# Editing an antibody Fv against UPF0246 protein Cphy_1568

The target is UPF0246 protein Cphy_1568 from Lachnoclostridium phytofermentans: MRIIISPAKKMVENIEALPVCGEPSFIDQTNQLLTYLKSLSYEEAKEIWNCNDQLATMNFERIASMNLKTKLTPAILSYQGIQYQYMAPEVLEKDQLEYIQEHLYILSGFYGILKPLDGVTAYRLEMQAKVNLSDKKDLYEFWGSLLYNKLREETDFILNLASKEYSKCIERYVTEDVRLVTCVFGERKGEKVIEKGTYAKMARGEMVRYMAEHKISTMSEVKKFDRLDFSYDENLSNETKLVFLKGESNVRDRK

The starting Fv and first reference, with its heavy chain (HC) and light chain (LC) each numbered sequentially: VH: EVQLLESGGGLVQPGGSLRLSCAASGFTFSKYSMSWVRQAPGKGLEWVSYISGSGGHTYYADSVKGRFTISRDNSKNTLYLQMNSLRAEDTAVYYCAKRGFSWAFYFDYWGQGTLVTVSS VL: NFMLTQPHSVSESPGKTVTISCTRSSGSIARNYVQWYQQRPGSSPTTVIYENNQRPSGVPDRFSGSIDSSSNSASLTISGLKTEDEADYYCQSYSASRHYVFGGGTKLTVL

In silico complex, binder last:
């Protein structure tokens, strides 16, 4: 089993001095992207980053001085956001760290795919960014099947906890010999299931934590997830989708 | 060289308060989690409190929870322990301890300690 | 939650080998790393072993650490025992619920 998750836009250099335990698998492709980003004017780069001038200035200076081999942070500590807050990687025990290092991959527009303890430098490049790389019109074409092929070499079962923006890099290339199963975290509102992005990110982080704490290895164990008032709904789920609904309290308001 | 220097210990009555300080030097203070560890006279080591490098995560031993507050000022390279509602069983030497550069939770450097005596 | 149990005291002659045990009461000893600290009389603790069997710079190679899953214990072994090794020794591990957990300590006497 391998688990895929999204990165976060916000990254920090090593807040905690904890060791890096690996190098990104596709560092050569990252070097090509860095060369491309360094070739851009400020206005071109700002358009790609889709951000205000404060962030664009910071990232433009960051790219200009970037060295992919120095001042590295373990990937799982570098990404900041609500998913990573609920995962709380800095306080995982030894056996939980071993579990995530074996089973967890972080997807990245810049690095492609990362093990949790791979050394990274802070960047800004979302997978859906409008880049123009020679004969590649976007990052989905740039990465092609490389990320999926790496996962396929290691597993026949992928648990998808990533957002659609990132999981598309894998979903487009899935072959019949690999099972990909997506976890959906939502609320029942009338007859429909509504996903709230904030709660989905909390749940994805908490699911990783749950799996590491219990060393989850089976689908039946994944279905037992009940944190943050979520529970598995068999009727809305199928062979490729596990639906978790938040709180029966919303249902009980009708009584 | 890494140095940790505790201060603020002394004699205090039960129910009183003290604030301990630990001045740190010789390393990038903000990148390392810090702890207070205490040792009652003739007794073993007991972990008291933890604070992450950024200050975003704090933990306390059950024996001090609600009474003690750990904090840090990364601009002054200083760790603090605010001790309120002190009890006789809080009498100990209090050590400032630095987490080592490892995913293991261990201390690579310890201060000299500061004595806190709680007696009526 | 768990406790770490050490013998209260051990003694041995200079040049000999001593082993200090550290037994975990519940859950596997292998769930987290075990550390060992030395505390000489009147002094602060110093680290002699971390990550089960790693020595900090400056710690002699006659200090070694090990884990035994069958007895659910860790051990500190000091070979070529010297009078300067006379100290209290503490093992330490970690859990998410208790955080840092110390053993009760072992007084090593070198005769």
């Amino acid at each position: 089993m391998r688990i895929i998750i999204s990165p976060a836009k916000k990254m920090v250099e090593n807040i905690e001095a904890l060791p890096v335990c690996g190098e990104p698998s596709f560092i050569d492709q990252t070097n090509q992207l860095l060369t491309y980003l360094k070739s851009l004017s400020y206005e071109e780069a700002k358009e790609i980053w889709n951000c205000n001038d404060q962030l664009a200035t910071m990232n433009f200076e960051r790219i200009a001085s970037m060295n992919l081999k120095t001042k590295l942070t373990p990937a799982i500590l570098s990404y900041q956001g609500i998913q990573y807050q609920y995962m709380a990687p800095e306080v995982l025990e030894k056996d939980q760290l071993e579990y995530i290092q074996e089973h967890l991959y972080i997807l990245s527009g810049f690095y492609g795919i990362l093990k949790p303890l791979d050394g990274v430098t802070a960047y800004r490049l979302e997978m859906q960014a409008k880049v123009n790389l020679s004969d590649k019109k976007d990052l989905y074409e740039f990465w092609g099947s490389l990320l999926y092929n790496k996962l396929r070499e290691e597993t026949d079962f992928i648990l998808n906890l990533a957002s659609k923006e990132y999981s598309k890099c894998i979903e487009r290339y899935v072959t019949e010999d690999v099972r990909l199963v997506t976890c959906v975290f939502g609320e029942r509102k009338g007859e429909k299931v509504i996903e709230k992005g904030t709660y989905a990110k909390m749940a994805r982080g908490e699911m990783v934590r749950y799996m590491a704490e219990h060393k989850i290895s089976t689908m039946s164990e994944v279905k037992k997830f009940d944190r943050l008032d979520f529970s598995y709904d068999e009727n809305l789920s199928n062979e490729t989708k596990l639906v978790f609904l938040k709180g029966e309290s919303n249902v009980r308001d009708r009584k | 060289e890494v140095q940790l220097l505790e201060s603020g210990g002394g004699l205090v009555q039960p129910g009183g308060s003290l604030r301990l300080s630990c001045a740190a030097s010789g390393f990038t203070f903000s990148k390392y989690s810090m702890s207070w560890v205490r040792q009652a006279p003739g007794k073993g080591l007991e972990w008291v409190s933890y604070i992450s490098g950024s200050g975003g995560h704090t933990y306390y031993a059950d024996s001090v929870k609600g009474r003690f507050t750990i904090s840090r000022d990364n601009s002054k390279n200083t760790l603090y322990l605010q001790m309120n509602s002190l009890r006789a069983e809080d009498t100990a030497v209090y050590y400032c301890a630095k987490r080592g550069f490892s995913w293991a939770f261990y201390f690579d450097y310890w201060g000299q300690g500061t004595l806190v005596t709680v007696s009526s | 939650n768990f406790m770490l149990t050490q013998p209260h005291s051990v003694s041995e002659s200079p040049g000999k080998t001593v082993t200090i045990s550290c037994t975990r009461s519940s859950g596997s000893i292998a769930r987290n790393y075990v550390q060992w600290y030395q505390q000489r009389p009147g002094s602060s603790p110093t680290t002699v072993i971390y990550e089960n069997n790693q020595r900090p710079s400056g710690v002699p190679d006659r200090f070694s650490g090990s884990i035994d899953s069958s007895s659910n214990s860790a051990s500190l072994t000091i070979s070529g025992l010297k009078t300067e090794d006379e100290a209290d020794y503490y093992c330490q591990s970690y859990s998410a619920s208790r955080h840092y957990v110390f053993g009760g300590g072992t007084k090593l006497t070198v005769l």

None of these binders has been made or assayed, so every structure and binding effect is a prediction.

## 1. What does HC F101->V do in CDR-H3?

Result: Predicted affinity falls sharply. In the reference, the phenylalanine ring lies against target A17, L18 and P19, while the variant has no reliable binding pose. Valine is also hydrophobic, but is probably too short to cover this patch.

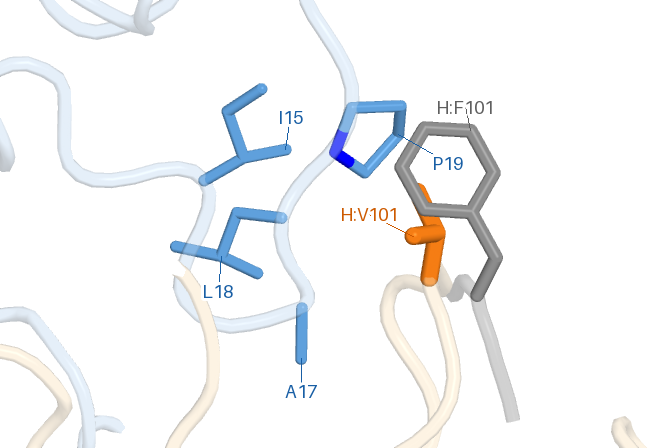
HC F101->V, with the old side chain gray, the new one orange, and target I15, A17, L18 and P19 blue. Here and below, any dashes link polar atoms that lie close in one sampled model; the text follows the consensus of the predictions, so the two can differ.

## 2. How does HC H57->K fare in CDR-H2?

Result: There is a large fall in predicted affinity. The histidine rests against target E90 and hydrogen-bonds to it. Lysine might seem a natural partner for glutamate, yet the Fv's placement becomes uncertain, suggesting that positive charge alone is not enough.

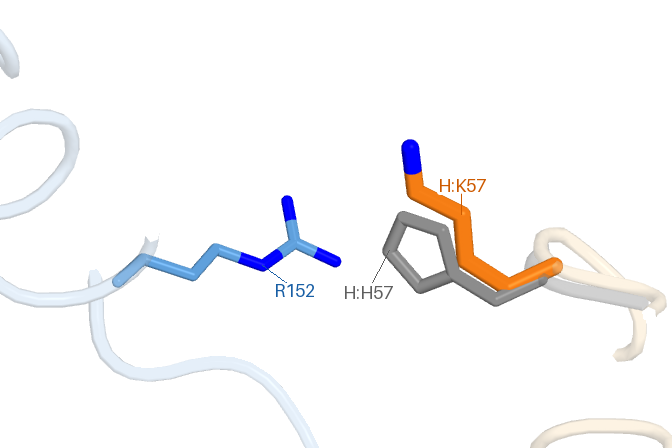
HC H57->K near target R152, with the reference overlaid on the variant's pose.

## 3. What happens with HC H57->T and HC W103->Y?

Result: Predicted affinity falls steeply. HC W103, in CDR-H3, nestles among target L18, P19, P74, L77, L97 and L117 and hydrogen-bonds to the P19 backbone. The variant does not dock convincingly. Tyrosine may underfill that hydrophobic pocket and threonine may not reach target E90, but their effects cannot be separated.

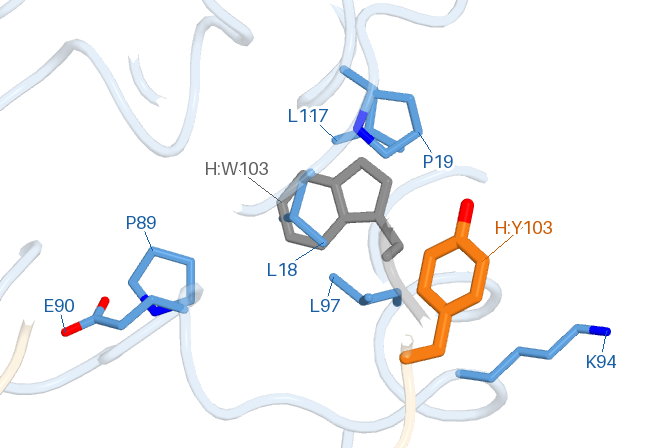
HC W103->Y with target residues including L18, P19, L97 and L117.

## 4. What about HC H57->R with LC S95->D?

Result: Predicted affinity rises, and this variant becomes the reference. Arginine replaces histidine's hydrogen bond to target E90 with a salt bridge and leans on target V91. Its broad guanidinium group may offer a geometry that lysine cannot. In CDR-L3, LC D95 grazes target E93, where serine had no lasting contact. The salt bridge is a plausible explanation, though neither edit is tested alone.

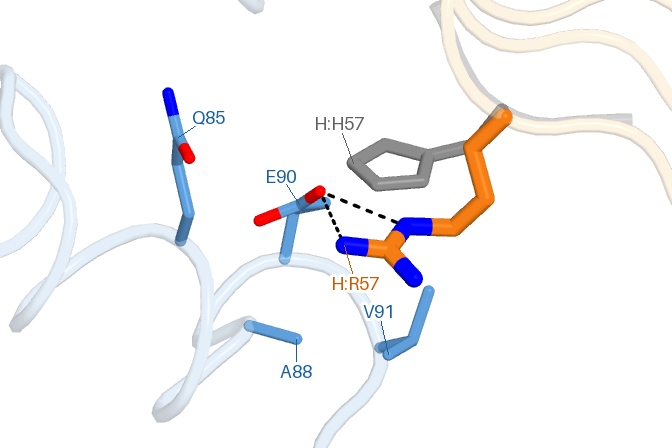
HC H57->R with target Q85, A88, E90 and V91.

## 5. How do HC W103->F and LC D95->S compare with the reference?

Result: The pair brings a steep fall in predicted affinity. No dependable pose emerges. Phenylalanine is smaller than tryptophan and lacks the ring NH that can bond to the target P19 backbone. That may be the cost, although the LC edit also removes the aspartate beside target E93.

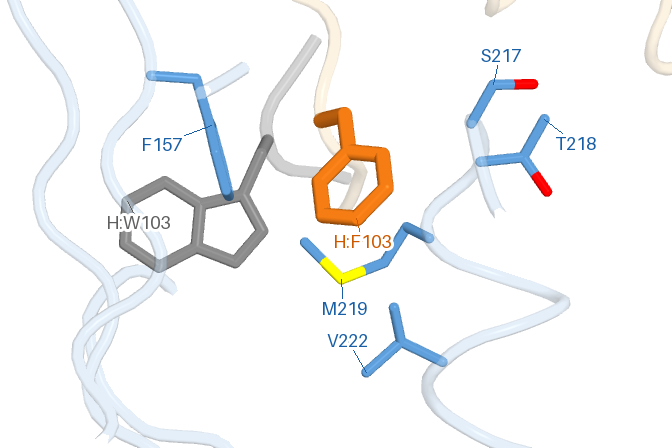
HC W103->F near target F157, M219 and V222, with the reference overlaid on the variant's pose.

## 6. What follows from HC S102->N and LC D95->S?

Result: Predicted affinity falls far below the reference. HC S102, in CDR-H3, only brushes target L18 and P19, much as LC D95 brushes target E93. These faint contacts do not explain the loss, and the variant's own contacts are too uncertain to read.

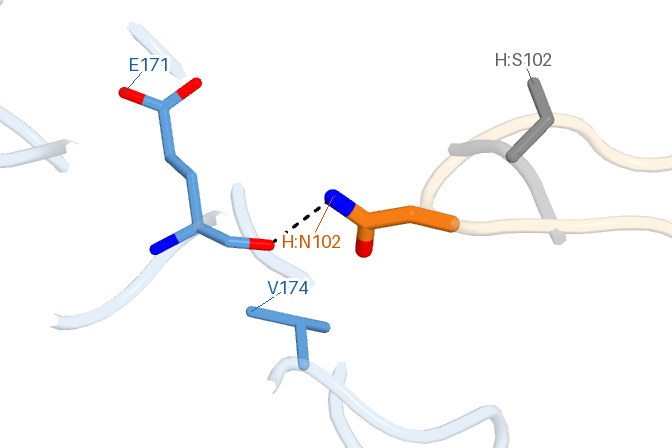
HC S102->N near target E171 and V174, with the reference superimposed on the variant.

## 7. What does LC A96->H do in CDR-L3?

Result: Predicted affinity falls heavily. The alanine's backbone hydrogen-bonds to target E93, whereas the histidine variant finds no clear binding position. A bulky ring may not fit where the main chain comes so close to the target.

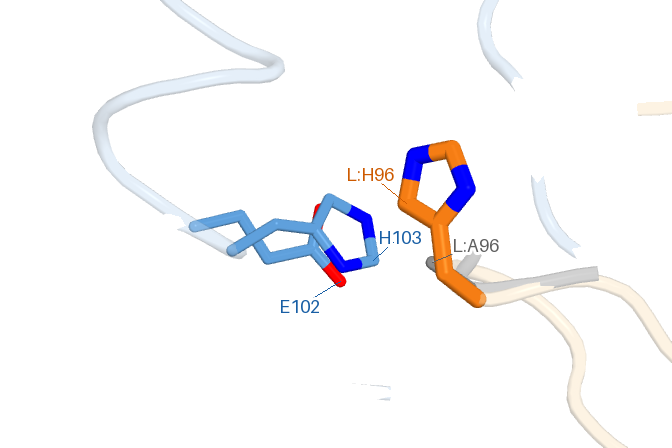
LC A96->H near target E102 and H103, with the reference superimposed on the variant.

## 8. How do HC S33->W and LC D95->S fare?

Result: The fall in predicted affinity is large. HC S33, in CDR-H1, just reaches target E16, and the variant cannot be placed reliably. Tryptophan could crowd this spot, but losing LC D95 beside target E93 may also contribute.

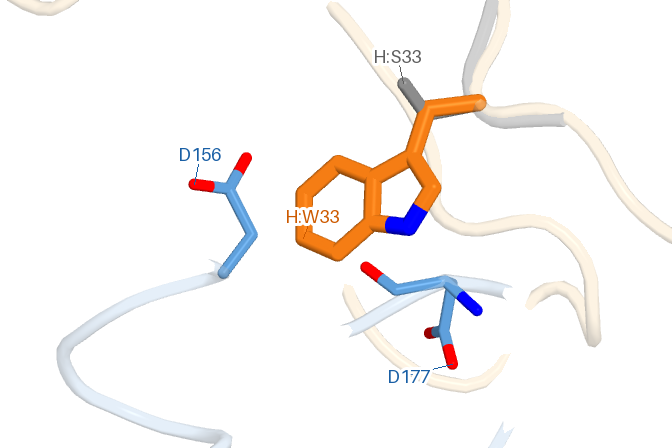
HC S33->W near target D156 and D177, with the reference overlaid on the variant's pose.

## 9. What is the effect of LC N52->D in CDR-L2?

Result: Predicted affinity rises slightly, and the edit is carried forward. Asparagine only skims target K94, while the similarly sized aspartate forms a salt bridge with it. The backbone of LC A30 loses its hydrogen bond to that same lysine, which may offset part of the gain.

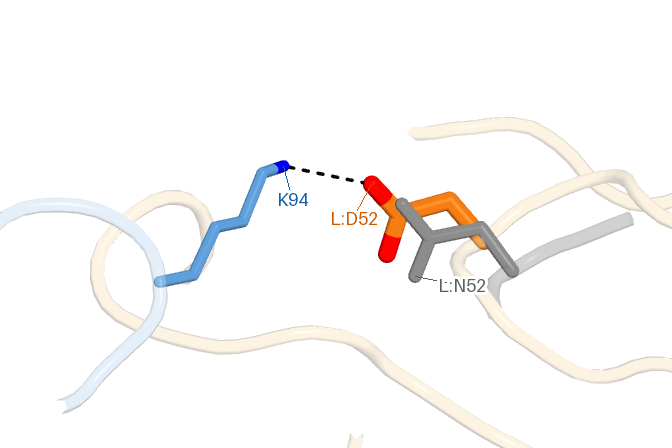
LC N52->D with target K94.

## 10. What happens with LC N32->K in CDR-L1?

Result: Predicted affinity falls sharply. The asparagine sits against target E93 and hydrogen-bonds to both E93 and the target K94 backbone. With lysine, the binding mode is unresolved. Its charge suits a glutamate, but it probably cannot reproduce the short amide's bonds.

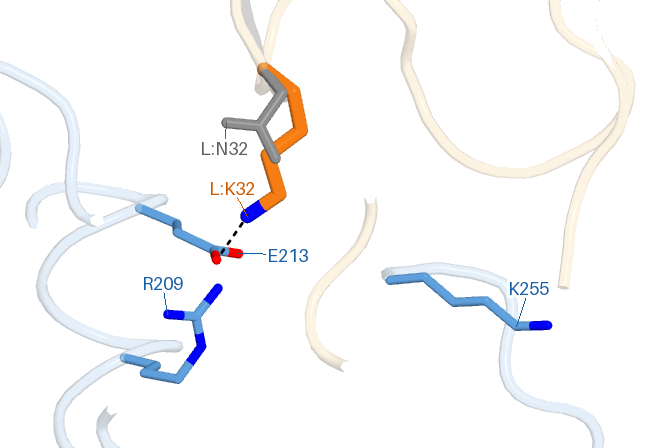
LC N32->K near target R209, E213 and K255, with the reference superimposed on the variant.

## 11. What do HC K31->Q, LC A30->H and LC R31->Y do together?

Result: Predicted affinity is essentially unchanged, so the reference stays. In CDR-H1, HC Q31 keeps the main-chain bond to target A17 and adds packing against target N14, with a hydrogen bond to its backbone. In CDR-L1, LC H30 bonds through its backbone to target K94, which alanine only grazed. LC Y31 still lies against target D95 but loses arginine's main-chain bonds to K94 and D95.

Elsewhere, HC R57 trades contact with target V91 for contact with A88 and E90 and a bond to the Q85 backbone. LC N32 loses its packing against target E93 and its bond to the K94 backbone. Gains and losses appear to cancel.

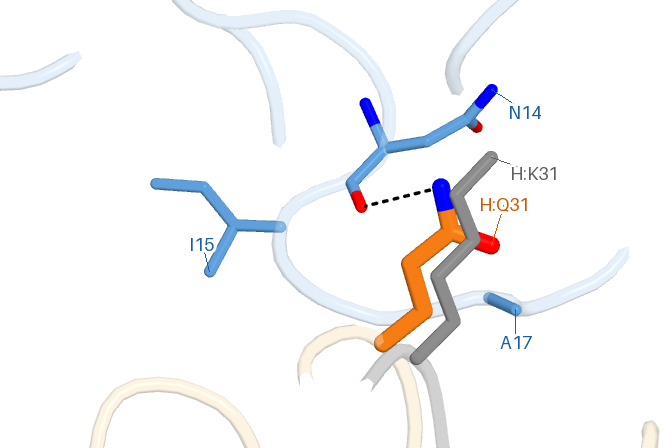
HC K31->Q with target N14, I15 and A17.

## 12. What about HC K31->S, HC F101->Y and LC A96->S?

Result: A small rise in predicted affinity makes this the reference. HC S31 adds a hydrogen bond to the target N14 backbone while keeping the main-chain bond to A17. HC Y101 covers target A17, L18 and P19 as phenylalanine did. LC S96 keeps the backbone bond to target E93 and adds a side-chain bond. The serine hydroxyls may be helping, but no edit is isolated.

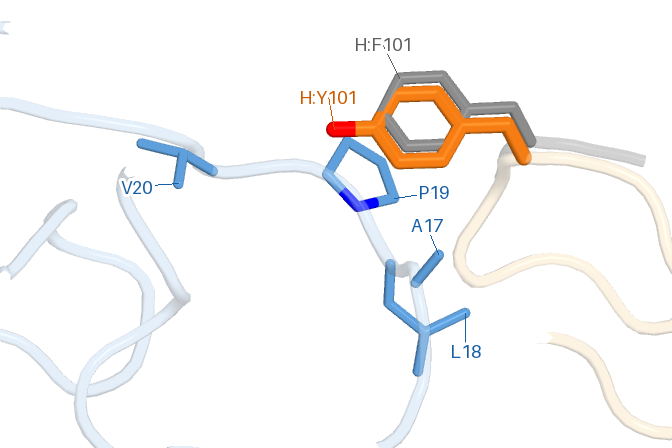
HC F101->Y with target A17, L18, P19 and V20.

## 13. How do HC R99->Q and HC Y101->F fare?

Result: Predicted affinity falls a long way, and no trustworthy pose remains. Phenylalanine covered the same target patch as tyrosine in earlier references, so suspicion leans toward losing HC R99. That CDR-H3 arginine makes only glancing contact with target L18 and E90, too little to explain the result.

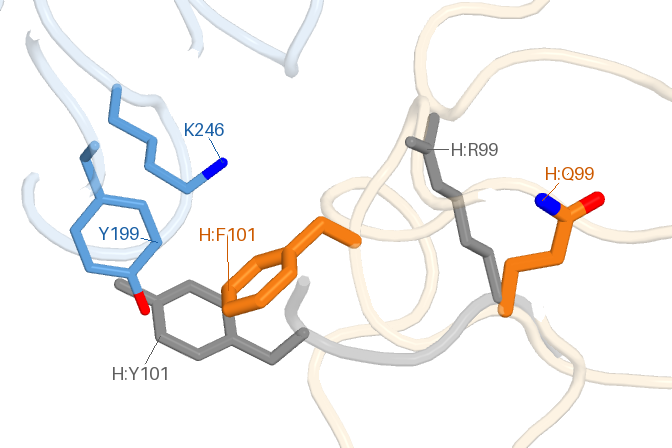
HC R99->Q and HC Y101->F with target Y199 and K246, the reference superimposed on the variant.

## 14. What follows from HC Y101->F, LC Y33->H and LC S96->A?

Result: Together they cause a large fall in predicted affinity, leaving the pose in doubt. LC Y33, in CDR-L1, lies along target K94, and the smaller histidine may support that lysine less well. The other edits restore residues from earlier references, with alanine giving up serine's side-chain bond to target E93. The histidine is a likely but unproven cause.

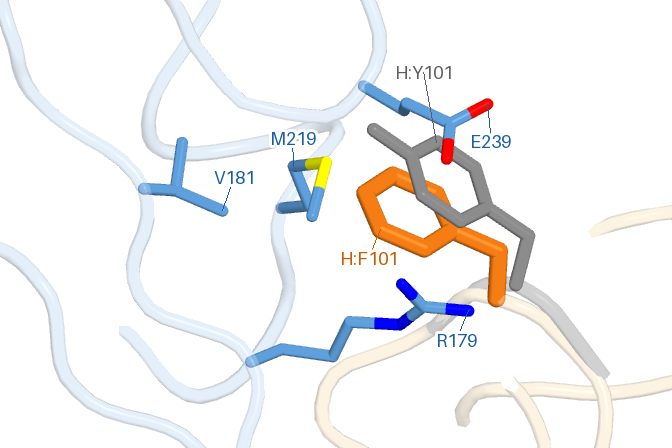
HC Y101->F near target R179, V181, M219 and E239, with the reference overlaid on the variant's pose.

## The best design and what this target wants

Variant 12 ranks highest, with predicted affinity far above the start. It carries HC K31->S, H57->R and F101->Y, along with LC N52->D, S95->D and A96->S.

Its sequence: VH: EVQLLESGGGLVQPGGSLRLSCAASGFTFSSYSMSWVRQAPGKGLEWVSYISGSGGRTYYADSVKGRFTISRDNSKNTLYLQMNSLRAEDTAVYYCAKRGYSWAFYFDYWGQGTLVTVSS VL: NFMLTQPHSVSESPGKTVTISCTRSSGSIARNYVQWYQQRPGSSPTTVIYEDNQRPSGVPDRFSGSIDSSSNSASLTISGLKTEDEADYYCQSYDSSRHYVFGGGTKLTVL

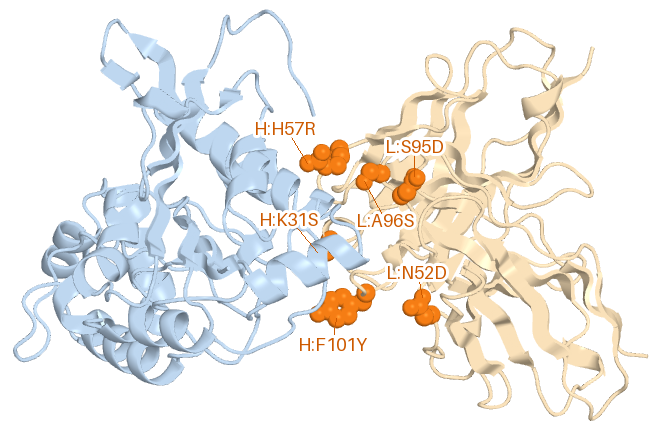
The final complex, with the target pale blue, the binder pale orange, and side chains that differ from the start as orange spheres.

The predictions favor an aromatic CDR-H3. HC W103 fills the target's leucine and proline pocket, tyrosine or phenylalanine at HC 101 covers target A17 to P19, and HC F105 meets target V91. Nearby, HC S31, Y32, G53 and S54 hold the target loop from N14 to A17.

Around that core, they favor closely matched polar partners: arginine at HC 57 for target E90, LC N32 and a small residue such as serine at LC 96 for target E93, and LC D52 and Y33 for target K94. LC R31 lies against target D95.

The predictions argue against valine at HC 101, histidine at LC 96, and lysine at HC 57 or LC 32, even beside a target glutamate. With less certainty, because these edits come in combinations, they also disfavor shrinking HC W103 or LC Y33, enlarging HC S33 or S102, and replacing HC R99 or LC D95.